Biochemist: The target is the BRCT domain of the DNA-binding protein RAP1 from Saccharomyces cerevisiae: VSGPPLSNMKFYLNRDADAHDSLNDIDQLARLIRANGGEVLDSKPRESKENVFIVSPYNHTNLPTVTPTYIKACCQSNSLLNMENYLV

The starting design is a 78-residue minibinder: MSEEERKKLLKLRKEVAEVIERLEDIRDEYEKALKEAKATKGEDSPEAKRLEFIIENLSASIKELLKVFITIERMLKQ

In silico complex, binder last:
């Protein structure tokens, strides 16, 4: 993908993610995703779809979920990293 | 941990996760109702304020159940 590292990626931010760790600012993550080409979804996904992920440190839904660290790492490296080690 | 204890924790984790998802769905319905109430009756209307209170309590309940879910996961990793 030419341009930002999160282009064509869609993320739903689990708004209760701070239940585990108060260091994750949902608004800051949303701004980071958008600044790097990604889309922030307003509605919780109901089924698995290509390039659609939940961002959360835990996975109670059994849908594709990556940690907030994945987002930060992709943006810091300016590249779309392999998500294997960030899946929950 | 015994295999019996592990099976009980796995069942509990599943049940807690299902309750969390149901509460999230209910909260989503109340949020849609709040948006409509603000549009039709005003952001400071009694109906909007009641809906905000319900949503706040649902969010608090979801957060507490997520803490239970996380505790179970930590126990399963031991």
């Amino acid at each position: 993908v030419s341009g930002p590292p999160l282009s064509n990626m869609k993320f739903y931010l689990n708004r209760d993610a701070d239940a585990h760790d108060s260091l994750n600012d949902i608004d800051q993550l949303a701004r980071l995703i958008r600044a790097n080409g990604g889309e922030v979804l307003d509605s919780k996904p109901r089924e698995s779809k290509e390039n659609v992920f939940i961002v959360s440190p835990y996975n109670h839904t059994n849908l594709p979920t990556v940690t907030p660290t994945y987002i930060k790492a992709c943006c810091q490296s300016n590249s779309l990293l392999n998500m294997e080690n960030y899946l929950v | 941990m015994s295999e019996e204890e592990r099976k009980k924790l796995l069942k509990l984790r599943k049940e807690v996760a299902e309750v969390i998802e149901r509460l999230e769905d209910i909260r989503d319905e109340y949020e849609k109702a709040l948006k409509e109430a603000k549009a039709t009756k005003g952001e400071d209307s009694p109906e909007a304020k009641r809906l905000e209170f319900i949503i706040e309590n649902l969010s608090a309940s979801i957060k507490e159940l997520l803490k239970v879910f996380i505790t179970i996961e930590r126990m399963l990793k031991q």

Where do they meet?

Structural biologist: Mostly on target loops carrying Arg15 and Asp16, the basic pair Lys44 and Arg46, and the rings of Tyr58 and His60. The binder's first helix supplies mainly charged side chains, its second mainly hydrophobic ones. All structures and binding changes here are computed predictions, not laboratory measurements.

Biochemist: What happens with arginine in place of Ser59 and leucine in place of Arg74, on the binder's second helix?

Structural biologist: The original residues only graze target Asp16 and His20, respectively. The variant is predicted to bind worse, so the start remains the working design. It cannot be placed reliably on the target, leaving the cause unclear.

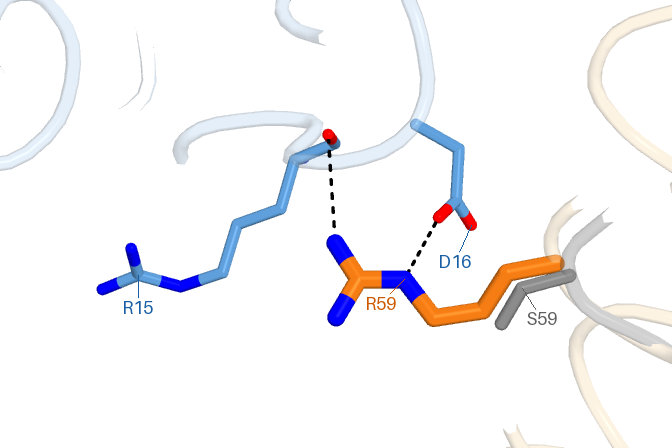
Arginine in place of Ser59 near target Arg15 and Asp16, with the old side chain gray, the new orange and target residues blue. These views use one predicted model apiece and draw its polar contacts as dashes; a bond that most other predictions lack is treated as absent in the text.

Biochemist: And phenylalanine in place of Leu66?

Structural biologist: This second-helix leucine rests against target Asp16, Ala19, Tyr58 and His60. The modelled interaction gets stronger, and the mutation is kept. The ring lies against target Asp16, Ala17 and His60, perhaps filling that space more fully, while binder Glu21 gains a salt bridge to target Lys44.

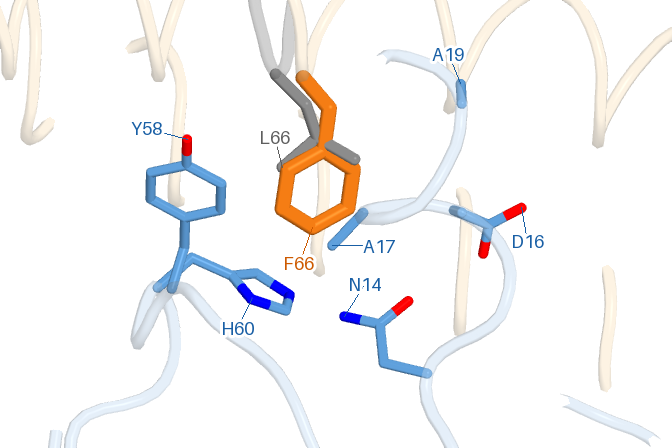
Phenylalanine in place of Leu66, among target Asp16, Ala17, Tyr58 and His60.

Biochemist: Next, aspartate in place of both Glu21 and Glu29, with arginine in place of Lys63?

Structural biologist: On the first helix, Glu21 pairs with target Lys44 and touches Thr61, while Glu29 has no steady partner. On the second, Lys63 leans on target Asp16. This step is predicted to bind far better, and all three mutations carry forward. Asp21 keeps the salt bridge, Arg63 keeps the packing, and Asp29 forms a new bridge to target Arg46. Fuller engagement of the basic pair may explain the gain, though no mutation is tested alone.

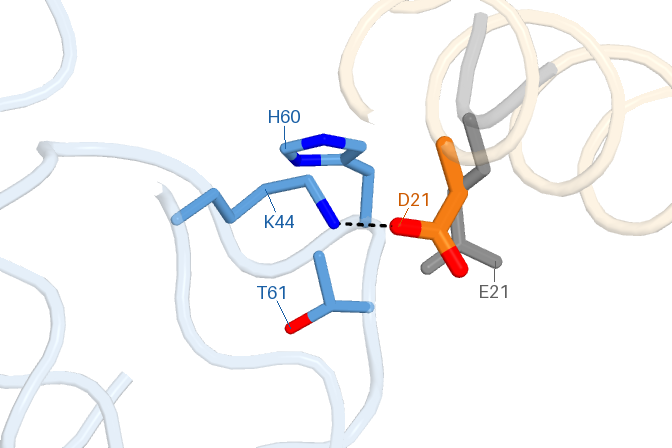
Aspartate in place of Glu21, near target Lys44, His60 and Thr61.

Biochemist: What about arginine in place of Glu64 and aspartate in place of Glu73?

Structural biologist: Both sit on the second helix, where Glu64 has no lasting target contact and Glu73 just brushes target Tyr58. The pair is predicted to be neutral and is dropped. The replacements stay equally peripheral, which probably explains it.

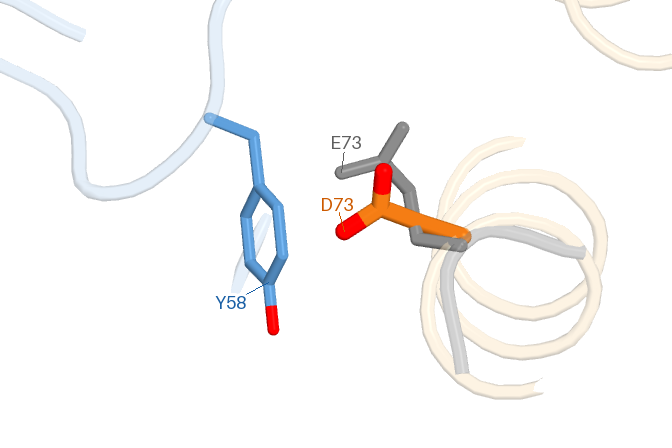
Aspartate in place of Glu73, beside target Tyr58.

Biochemist: Then asparagine in place of Ala17, glutamate in place of Asp29 and leucine in place of Ile70?

Structural biologist: Binder Ala17 touches target His60, Asp29 pairs with target Arg46, and Ile70 meets target Tyr58. The result is far inferior by the score, so the working design stands. No trustworthy arrangement emerges to show which mutation is responsible.

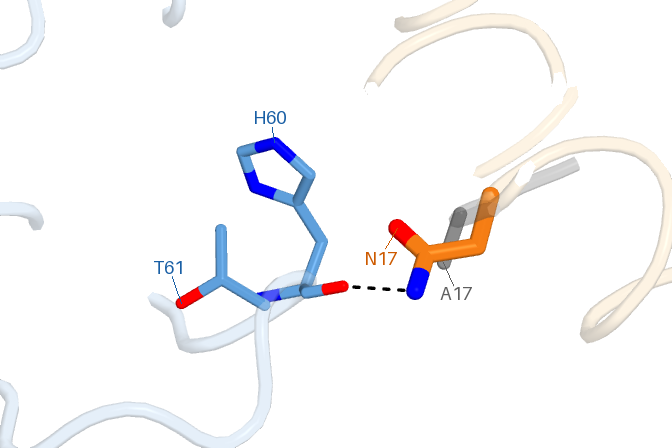
Asparagine in place of binder Ala17, near target His60 and Thr61.

Biochemist: How about lysine in place of Glu18, with asparagine in place of both Asp21 and Asp25?

Structural biologist: On the first helix, Glu18 has no steady partner. Both aspartates bridge to target Lys44, and binder Asp25 also to target Arg46. The modelled interaction gets weaker, and the step is discarded. The asparagines offer hydrogen bonds where there were salt bridges. Together, the mutations remove considerable negative charge, which probably suits this basic patch poorly.

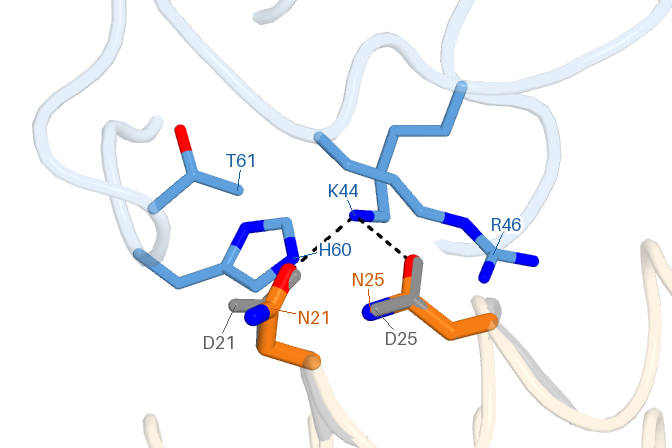
Asparagine in place of binder Asp21 and Asp25, near target Lys44 and Arg46.

Biochemist: And glutamine in place of Glu24, with aspartate in place of Glu73?

Structural biologist: Glu24, on the first helix, hydrogen-bonds to target Asn14 and His60 but lies near the target's negative Asp16. Glu73 skims target Tyr58. The step is predicted to be beneficial, and both mutations join the working design. Gln24 keeps those hydrogen bonds and adds one to target Asp16, plausibly turning repulsion into attraction. Asp73 remains marginal and was part of a neutral pair earlier, so glutamine is the likelier cause, though it is not isolated.

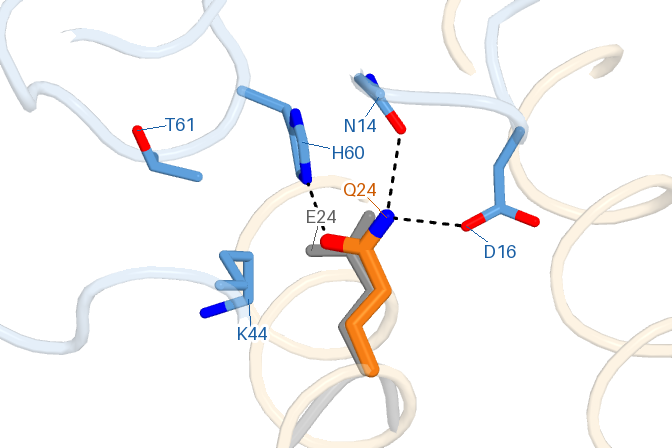
Glutamine in place of Glu24, among target Asn14, Asp16, Lys44 and His60.

Biochemist: What does tyrosine in place of Asp21 do?

Structural biologist: The binder's aspartate pairs with target Lys44. With tyrosine, the design is predicted to bind far worse, so aspartate stays. The ring touches target Lys44 and Thr61, and its hydroxyl bonds to the target backbone at Pro45 and Arg46. That apparently cannot repay the lost salt bridge, or binder Phe66 and Phe69 parting from target Tyr58.

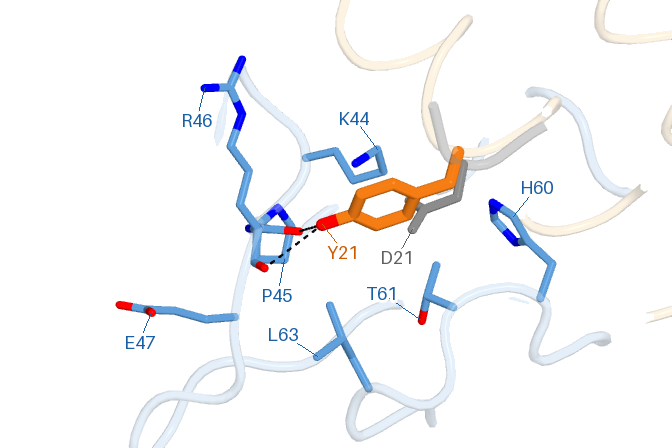
Tyrosine in place of binder Asp21, near target Lys44, Pro45, Arg46 and Thr61.

Biochemist: And asparagine in place of Asp25, alone?

Structural biologist: That binder aspartate bridges to target Lys44 and Arg46. The modelled interaction is about unchanged, and the mutation is not kept. Asparagine still hydrogen-bonds to both, so the charge here seems dispensable while neighbouring acids remain.

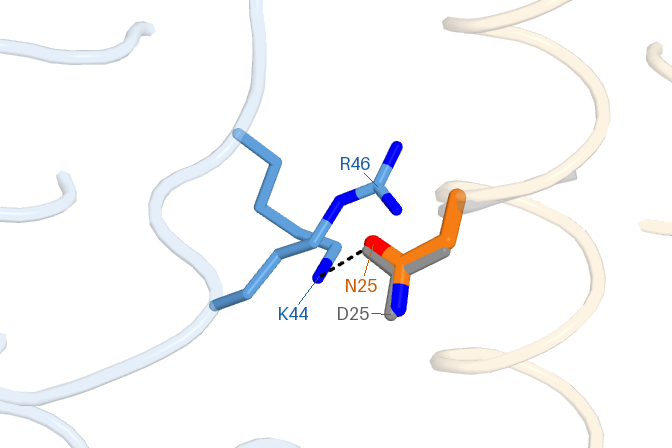
Asparagine in place of binder Asp25, beside target Lys44 and Arg46.

Biochemist: Next, leucine in place of Phe66 and tryptophan in place of Phe69?

Structural biologist: Both second-helix rings contact target Tyr58 and His60, and Phe66 also reaches target Asp16 and Ala17. The modelled interaction gets much weaker, so both phenylalanines stay. Leu66 misses target Tyr58, Trp69 adds target Asn59, and binder Gln24 loses its hydrogen bonds to target Asn14 and His60. Altered packing may unsettle the polar contacts nearby.

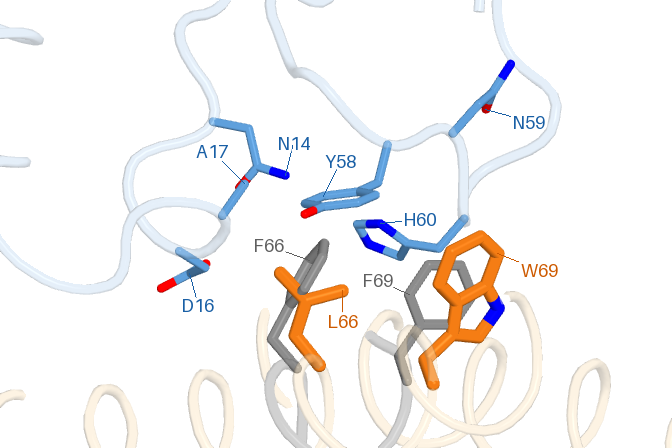
Leucine in place of Phe66 and tryptophan in place of Phe69, near target Tyr58, Asn59 and His60.

Biochemist: What about threonine in place of Ser61?

Structural biologist: This second-helix serine makes no persistent target contact. The mutation is predicted to be neutral and is left out. Threonine finds no partner either, probably because the position lies outside the interface.

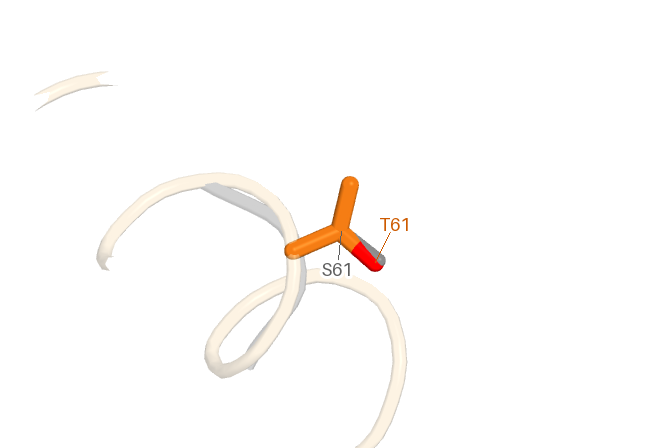
Threonine in place of Ser61, with no target residue close enough to draw.

Biochemist: And threonine in place of Ile20?

Structural biologist: Ile20, on the first helix, sits against target His60. The designs are about level by the score, and isoleucine stays. Threonine preserves the contact, suggesting that a smaller branched side chain suffices.

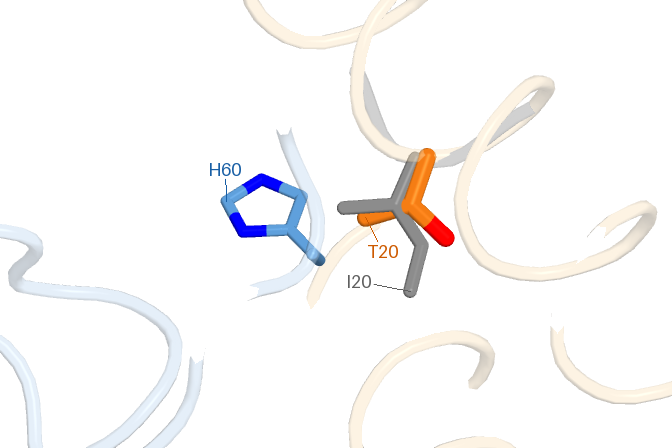
Threonine in place of Ile20, beside target His60.

Biochemist: How does histidine in place of Arg74 fare?

Structural biologist: Near the second helix's end, Arg74 scarcely reaches target Tyr58. Predicted binding is about the same, so the working design holds. Histidine has no steady contact, but there was probably little to lose.

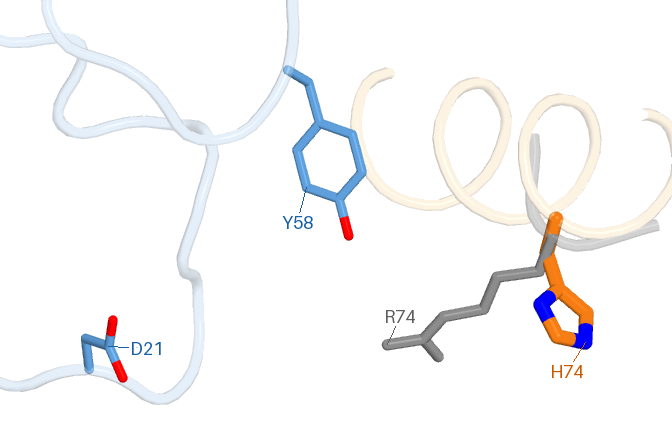
Histidine in place of Arg74, with target Asp21 and Tyr58.

Biochemist: Then glycine in place of Asp28, methionine in place of Phe66 and tyrosine in place of Phe69?

Structural biologist: Asp28, on the first helix, touches target Ser43 and hydrogen-bonds to the backbone of target Lys44. The phenylalanines cover target Tyr58 and His60. This step is predicted to be strongly deleterious and is rejected. Gly28 loses its contacts and Met66 lets go of target Ala17 and Tyr58, although Tyr69 bonds to the backbone of target Asn59. Lost packing and glycine's tendency to loosen helices could both contribute.

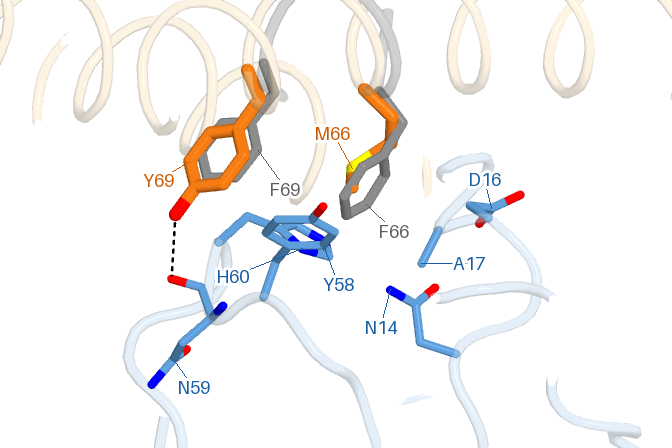
Methionine in place of Phe66 and tyrosine in place of Phe69, near target Tyr58, Asn59 and His60.

Biochemist: What about arginine in place of Asp28 and valine in place of Glu31?

Structural biologist: Asp28 engages target Ser43 and Lys44, while Glu31, a turn along, pairs with target Arg15. The variant is predicted to bind far worse and is set aside. It has no dependable modelled position, so I can only suspect that losing acids and adding arginine suits this basic surface badly.

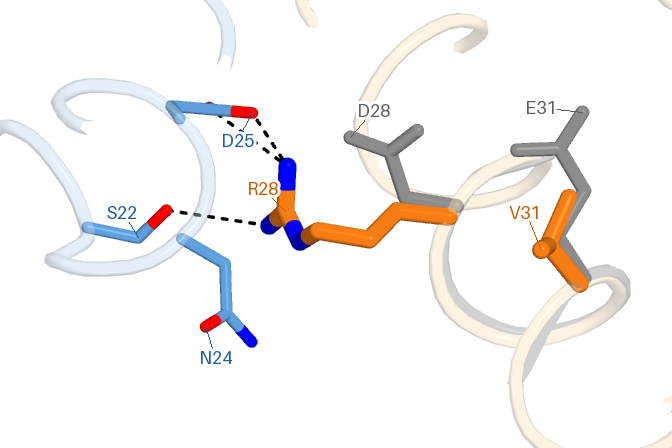
Arginine in place of Asp28 and valine in place of Glu31, with the old binder overlaid on the new pose near target Ser22, Asn24 and Asp25.

Biochemist: And leucine in place of Phe66, alone?

Structural biologist: The ring contacts target Asp16, Ala17, Tyr58 and His60. Leucine is far inferior by the score, so phenylalanine stays. Leu66 touches only target Ala17 and His20, binder Gln24 loses its hydrogen bond to target His60, and binder Phe69 leaves target Tyr58. The ring at 66 seems to seat the surrounding interface.

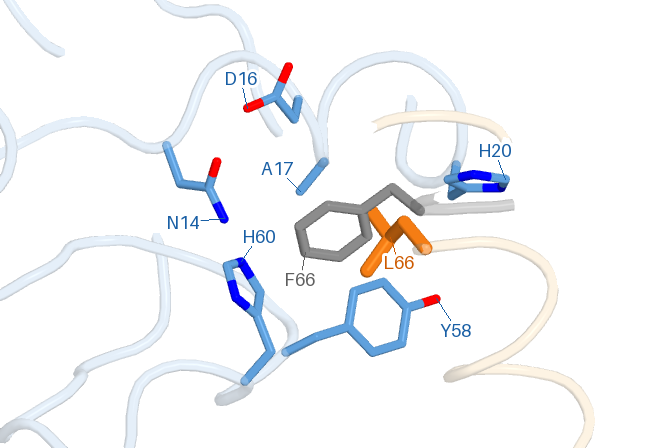
Leucine in place of Phe66, among target Ala17, His20, Tyr58 and His60.

Biochemist: Which design is best overall?

Structural biologist: The one carrying Asp21, Gln24, Asp29, Arg63, Phe66 and Asp73, predicted to bind far better than the start: MSEEERKKLLKLRKEVAEVIDRLQDIRDDYEKALKEAKATKGEDSPEAKRLEFIIENLSASIRELFKVFITIDRMLKQ

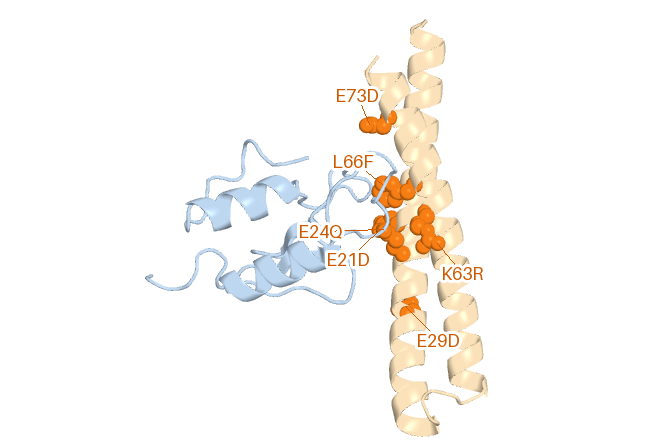
The final complex, with the target pale blue, the binder pale orange and side chains that differ from the start as orange spheres.

Biochemist: So what does this target want from a binder?

Structural biologist: The predictions favor an acidic first helix, with aspartates at 21, 28 and 29 facing target Ser43, Lys44 and Arg46, and Glu31 facing target Arg15, though most of that evidence comes from combined mutations. Beside target Asp16, they favor a neutral hydrogen-bonding glutamine at binder position 24. On the second helix, they favor phenylalanine at 66, accompanied by Phe69, against target Tyr58 and His60.

Binder positions 20 and 61 tolerate threonine, 25 asparagine and 74 histidine. The predictions argue against tyrosine at 21, leucine at 66, and removing several acids at once from the face that meets the target's basic loops.